The target is acyl carrier protein from Planctomycetota.

Target sequence: MAPTKDEVFEKVQTALVDALGVDDDEVTREATMVGDLGAESIDFLDIVFRLEKAFGIEIPRAELFPEDILTSAEYVQDGKVSPTGLVELKKRMPFADLSKFEEDPNVQNFGNLLTVNDLCRYVETKVGTA

Starting minibinder sequence: GRIEREVDAFFRVMIKTLDELIIYLFAEGRDAESKFIFDIDQAAKDLYYNFRPFVDENRDFFDSDN

A model of the two together, with the target as the first chain:
Amino acid sequence: MAPTKDEVFEKVQTALVDALGVDDDEVTREATMVGDLGAESIDFLDIVFRLEKAFGIEIPRAELFPEDILTSAEYVQDGKVSPTGLVELKKRMPFADLSKFEEDPNVQNFGNLLTVNDLCRYVETKVGTA
Amino acid sequence: GRIEREVDAFFRVMIKTLDELIIYLFAEGRDAESKFIFDIDQAAKDLYYNFRPFVDENRDFFDSDN
Repeated sequence: MAPTKDEVFEKVQTALVDALGVDDDEVTREATMVGDLGAESIDFLDIVFRLEKAFGIEIPRAELFPEDILTSAEYVQDGKVSPTGLVELKKRMPFADLSKFEEDPNVQNFGNLLTVNDLCRYVETKVGTA
Repeated sequence: GRIEREVDAFFRVMIKTLDELIIYLFAEGRDAESKFIFDIDQAAKDLYYNFRPFVDENRDFFDSDN
């Protein structure tokens, strides 16, 4: 039986609290994973494991965070994601709201492009919602 | 327990170092070296992925910290 959007959020929140050691009131839908919650690259691995277990799904890392874009001369020029790179990011990450990143697509900002709500939307895509 | 924490700390330092090195090498125009380190980084992340289920299945051992 498919979870509601609120049930998805609650399970995601629990996974983030457990993986990052943050308080549950810090985990809002608007919180950025890196900037607000302090996630590092390794923490995403633990988060993915917890989400896979909680929802009974498989989460390929590249679907959440296509790291290979950052080292592609086609997609990165002068420390910024190129227009073709932005098209590719949107294609790979349809669940994510990239509008803020598009305003200043500096590769240094790449870690801050994901919010908790984006992660919830990713999970909703994989499991469906009631 | 202590073994779990030490393994986590090892992976955290290693992956952070590899991630930073990938970006540094790319910025220096050393694309082949950057891609080589990227492959190593992905393998390290795969090993860490496998470590978490192993800990879960062996919780008693990892909780018996000395």

Every structure here is predicted and every binding outcome is inferred from those predictions; nothing was measured.

## Variant 1: K16R and Y49F

With K16R in helix 1 and Y49F in helix 2, the design is more likely to bind, by the model. The binder's Lys16 has no lasting partner, whereas Arg16 forms a salt bridge with target Glu40. Binder Tyr49 only grazes target Leu45 and Val48, but without its hydroxyl the ring settles against both, and against the target's own Phe49. Either the charge pair or the closer nonpolar fit could account for the gain. Both substitutions enter the template, the best design so far, on which the next variant is built.

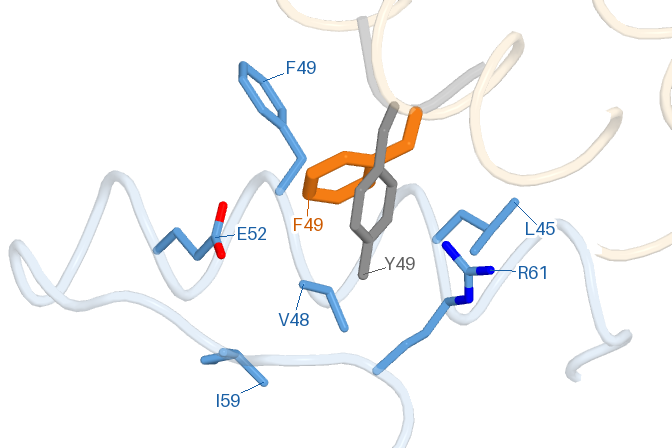
Y49F among target Leu45, Val48, Phe49 and Glu52, with the old side chain in gray, the new one in orange and target residues in blue. Here and below, any dashes link polar atoms that lie close in one sampled model; the text counts only contacts that most of the models share.

## Variant 2: D56I

D56I, in helix 2, is predicted to diminish binding sharply. Binder Asp56 lies against target Phe49 and makes a salt bridge with target Lys53. Isoleucine keeps the ring contact but has no charge to offer the lysine, and binder Arg52 also loses its contact with target Phe49. The position seems to need the carboxylate more than extra hydrophobic surface, and the template keeps Asp56.

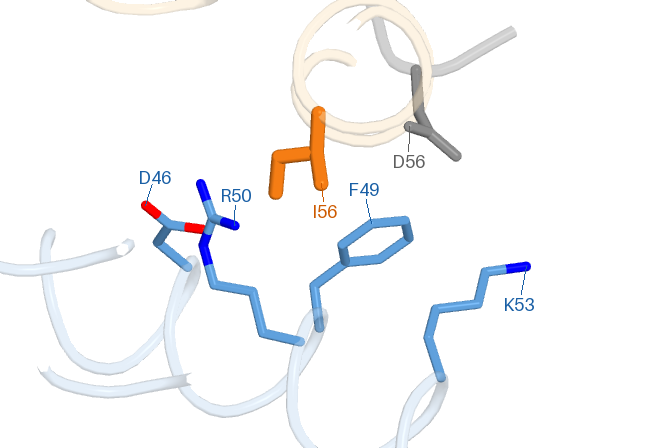
D56I with target Asp46, Phe49, Arg50 and Lys53.

## Variant 3: F49Y and D65L

When F49Y is combined with D65L, in the binder's C-terminal loop, the modelled interaction gets weaker. The restored tyrosine stays against target Val48 and Phe49, giving up Leu45 while gaining a hydrogen bond to target Glu52. Binder residue 65 makes no persistent target contact as either aspartate or leucine. The visible exchange is at position 49, but this pair cannot tell us which substitution costs more. Neither is kept.

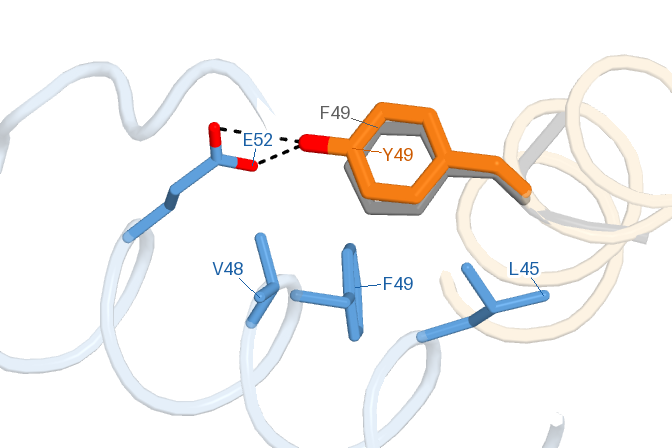
F49Y beside target Leu45, Val48, Phe49 and Glu52.

## Variant 4: A27L

A27L, in helix 1, leaves predicted binding about where it was. Binder Ala27 has no regular contact with the target, and the longer leucine only just reaches target Gly79 and Gln108. So glancing a touch probably buries too little surface to matter. Alanine stays.

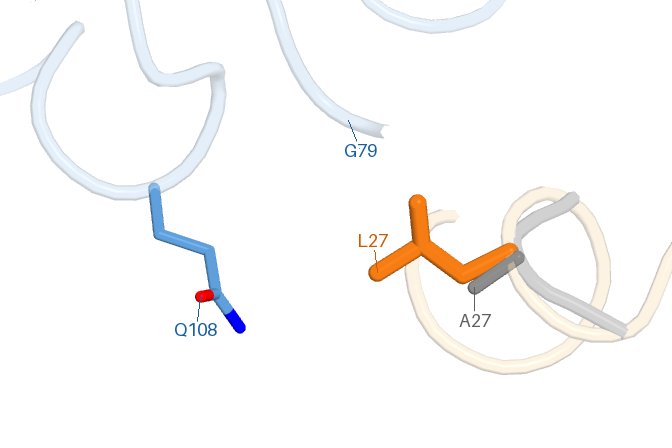
A27L with target Gly79 and Gln108.

## Variant 5: I22T

The helix 1 substitution I22T is predicted to boost binding. Binder Ile22 rests against target Thr71, which the smaller threonine merely brushes, and binder Gln42 loses its hydrogen bond to target Glu67. These losses do not explain a gain, although a small polar residue may be easier to accommodate beside Thr71. Thr22 joins the template.

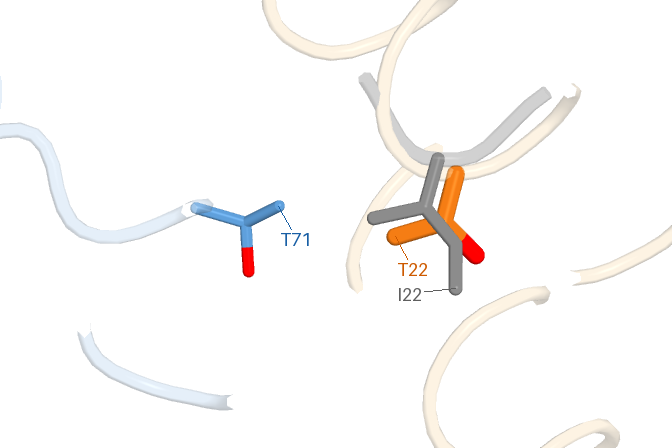
I22T next to target Thr71.

## Variant 6: F26N and F38A

Making F26N in helix 1 and F38A in helix 2 leaves the design far less likely to bind, by the model. Binder Phe26 covers target Thr71, Ser72, Ala73 and Val76, where a helix runs into a loop, and asparagine only skims them. Binder Phe38 lies along target Glu67 and Asp68, a contact that alanine loses altogether. A new contact between binder Asp31 and target Ala73 evidently does not compensate. Lost aromatic packing is the likely cause, though the share of each ring is unresolved here. The template retains both.

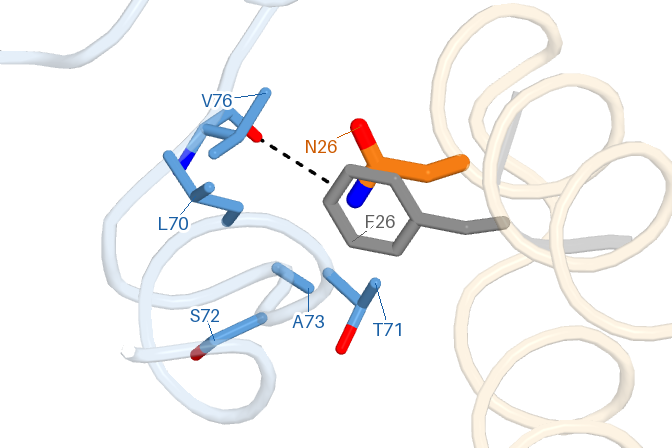
F26N with target Leu70, Thr71, Ser72, Ala73 and Val76.

## Variant 7: F49Y

On its own, F49Y leaves the modelled interaction essentially unchanged. The tyrosine draws away from target Leu45 and Val48, stays against target Phe49 and hydrogen-bonds to target Glu52, apparently an even trade. This hints that K16R mattered in variant 1 and D65L in variant 3, but neither is tested alone and the template has since changed. The binder keeps Phe49.

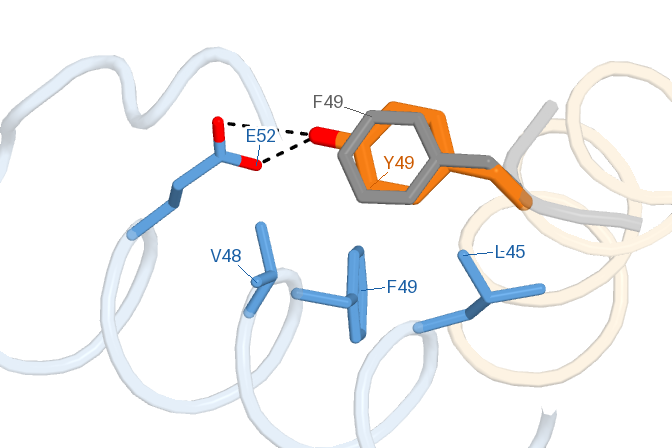
F49Y with target Leu45, Val48, Phe49 and Glu52.

## Variant 8: F38L

With F38L, the modelled interaction gets weaker. Leucine gives up the ring's contacts with target Glu67 and Asp68 and makes only a faint one with target Thr71. Hydrophobicity alone therefore seems insufficient: a broad, flat ring may be better at covering the carbon portions of these acidic residues. Phe38 remains in the template.

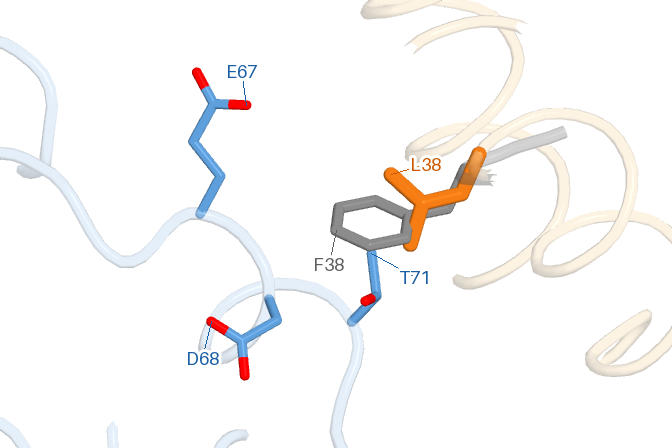
F38L near target Glu67, Asp68 and Thr71.

## Variant 9: I15E

I15E, in helix 1, is predicted to diminish binding greatly. Both side chains sit against target Ile42, so the contact survives while its chemistry changes. Glutamate probably pays to shed water beside a hydrocarbon that cannot satisfy its charge, and nearby target Glu40 and Asp43 may repel it as well. The substitution is dropped.

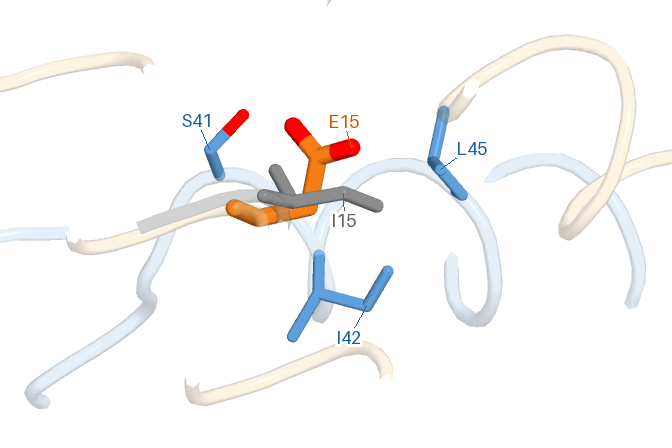
I15E with target Ser41, Ile42 and Leu45.

## Variant 10: D8V

D8V, early in helix 1, makes the design more likely to bind, by the model. Aspartate and valine both have only marginal contact with target Ile42. The visible change is on helix 2, where binder Tyr48 now leans against target Asp46 and hydrogen-bonds to it. The benefit may come from that indirect adjustment, or from removing a negative charge near an acidic stretch of the target. Val8 is carried forward.

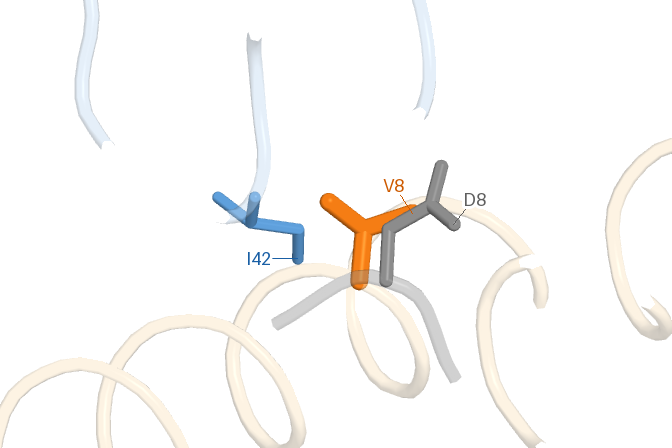
D8V beside target Ile42.

## Variant 11: I23L and P53V

Pairing I23L in helix 1 with P53V in helix 2 makes the modelled interaction stronger. Each position keeps its partner, target Leu70 for residue 23 and target Phe49 for residue 53. Binder Asp56 now nestles against target Lys53, and binder Arg52 is no longer close to the like charge of target Arg50, although binder Phe49 loses touch with target Leu45.

Proline cannot donate a helical backbone hydrogen bond, so replacing it plausibly steadies this part of helix 2. Leucine also suits a helix better than isoleucine, and the two effects cannot be separated. Both substitutions enter the template.

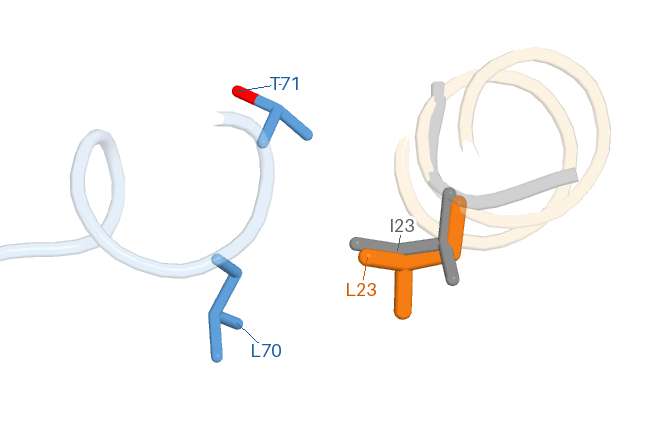
I23L with target Leu70 and Thr71.

## Variant 12: F11Y

After F11Y, in helix 1, the design is about as likely to bind as before, by the model. Either ring makes only light contact with target Ile42, and the added hydroxyl finds no partner on the target. The template keeps Phe11.

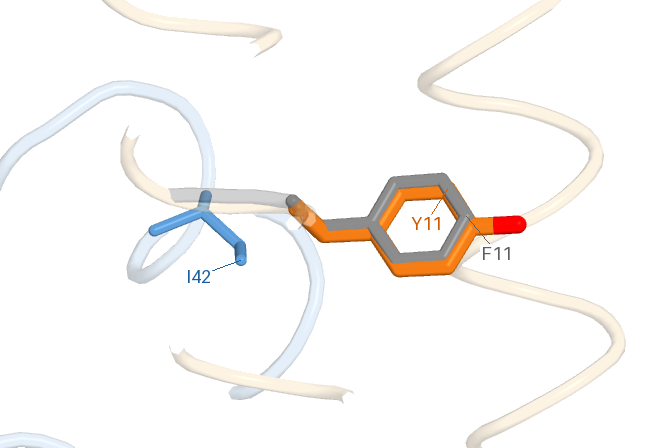
F11Y next to target Ile42.

## Variant 13: F26I

F26I is predicted to have little effect on binding. Isoleucine leaves the ring's patch on target Thr71, Ser72, Ala73 and Val76 for target Leu70 and Val107. Binder Leu23 switches from Leu70 to Val107, and binder Phe38 picks up Thr71. This end of the interface seems able to repack around another sizeable nonpolar residue, but with no clear gain, Phe26 stays.

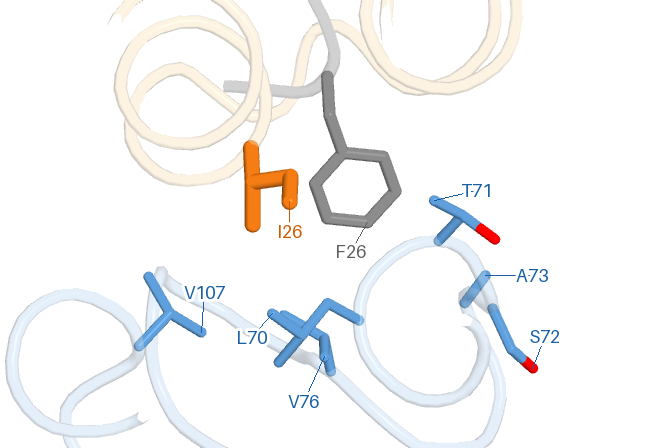
F26I among target Leu70, Thr71, Ser72, Ala73, Val76 and Val107.

## Variant 14: S34N

With S34N, in helix 2, the modelled interaction gets much weaker. Serine and asparagine each just graze target Thr71, so the local contact does not explain the drop. Elsewhere, binder Leu23 loses target Leu70, binder Phe49 loses target Val48, and binder Arg52 again approaches target Arg50. Such scattered changes suggest that the larger side chain disturbs how the helices sit on the target. Ser34 is retained.

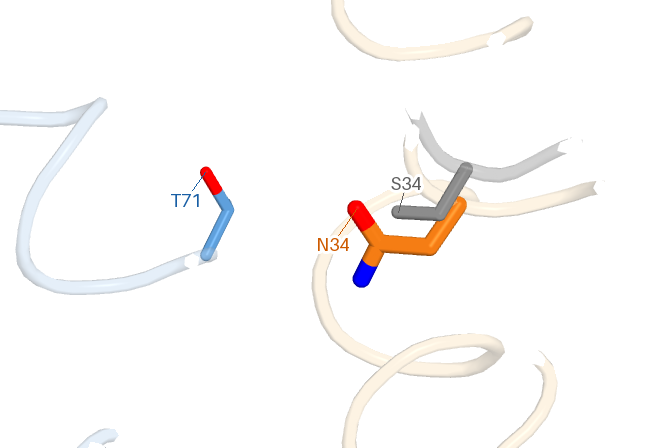
S34N beside target Thr71.

## Variant 15: R16P and F38D

Together, R16P and F38D are predicted to diminish binding severely. Proline removes the salt bridge from binder position 16 to target Glu40 and probably distorts helix 1. Binder Arg12 also leaves Glu40, pairing with target Asp46, and binder Leu23 comes away from target Leu70. At position 38, aspartate loses the ring's contacts with target Glu67 and Asp68 and brings a charge they would tend to repel. Either substitution could be costly, and neither is kept.

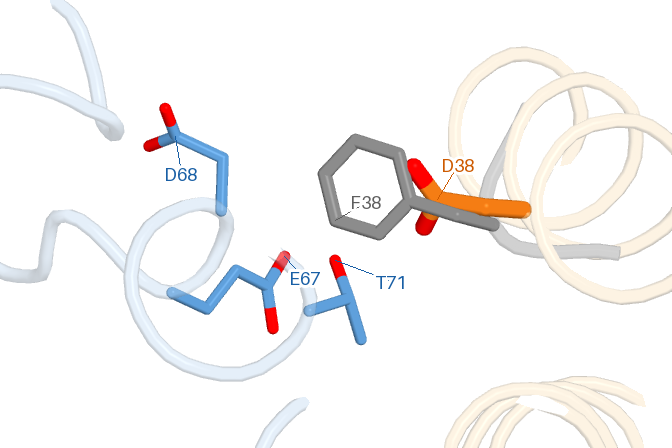
F38D with target Glu67, Asp68 and Thr71.

## Variant 16: R16K and D19L

R16K and D19L, both in helix 1, make the design much less likely to bind, by the model. In the template, Arg16 pairs with target Glu40, and Asp19 hydrogen-bonds to target Ser41 despite lying near the negative charge of target Glu67. The variant cannot be placed reliably on the target, so its contacts are unknown. Because the starting design forms a modelled interface with Lys16, losing Asp19 is the likelier cause, though it is not tested alone. The template is unchanged.

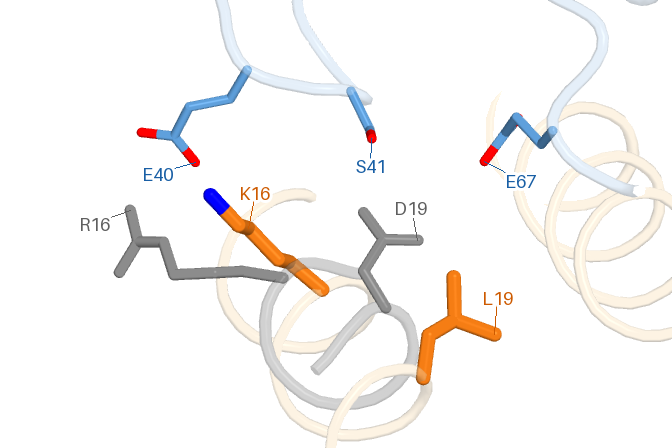
R16K and D19L, with the variant laid onto the template's pose, beside target Glu40, Ser41 and Glu67.

## The final design and what the target favors

The best design overall is variant 11, which carries D8V, K16R, I22T, I23L, Y49F and P53V. By the model it is far more likely to bind than the starting design, and its interface is predicted with confidence.

Final sequence: GRIEREVVAFFRVMIRTLDELTLYLFAEGRDAESKFIFDIDQAAKDLYFNFRVFVDENRDFFDSDN

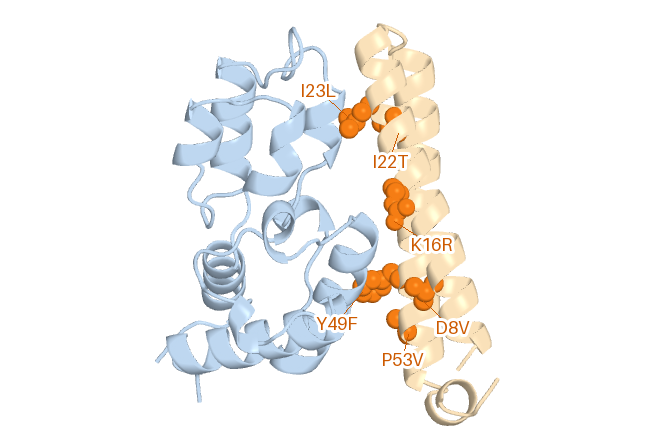
The whole final complex, with the target in pale blue, the binder in pale orange and side chains that differ from the start as orange spheres.

The predictions favor a binder that covers the target's exposed nonpolar residues. Binder Ile15 and Tyr48 meet target Ile42, with Tyr48 also reaching Leu45. An aromatic at binder position 49, either phenylalanine or tyrosine, joins Val53 against target Phe49. At the other end, binder Leu23 meets target Leu70, position 26 accepts phenylalanine or isoleucine, and position 38 does better with phenylalanine than with leucine.

Around this packing, the favored design pairs opposite charges. Binder Arg12 and Arg16 face the acidic patch of target Glu40 and Asp43, while binder Lys45 and Arg52 pair with target Glu67 and Asp46, respectively. Binder Asp46 and Asp56 answer target Arg61 and Lys53, and binder Asp19 hydrogen-bonds to target Ser41. Of these polar positions, only 56 is tested by itself. Near the edges, the predictions prefer valine to aspartate at binder position 8, threonine to isoleucine at 22, and serine to asparagine at 34.

They argue against placing an acid at binder position 15 or trading the one at 56 for hydrophobic bulk. Less directly, since the evidence comes from paired substitutions, they also disfavor proline within either helix, an acid at 38 and a nonpolar replacement for Asp19.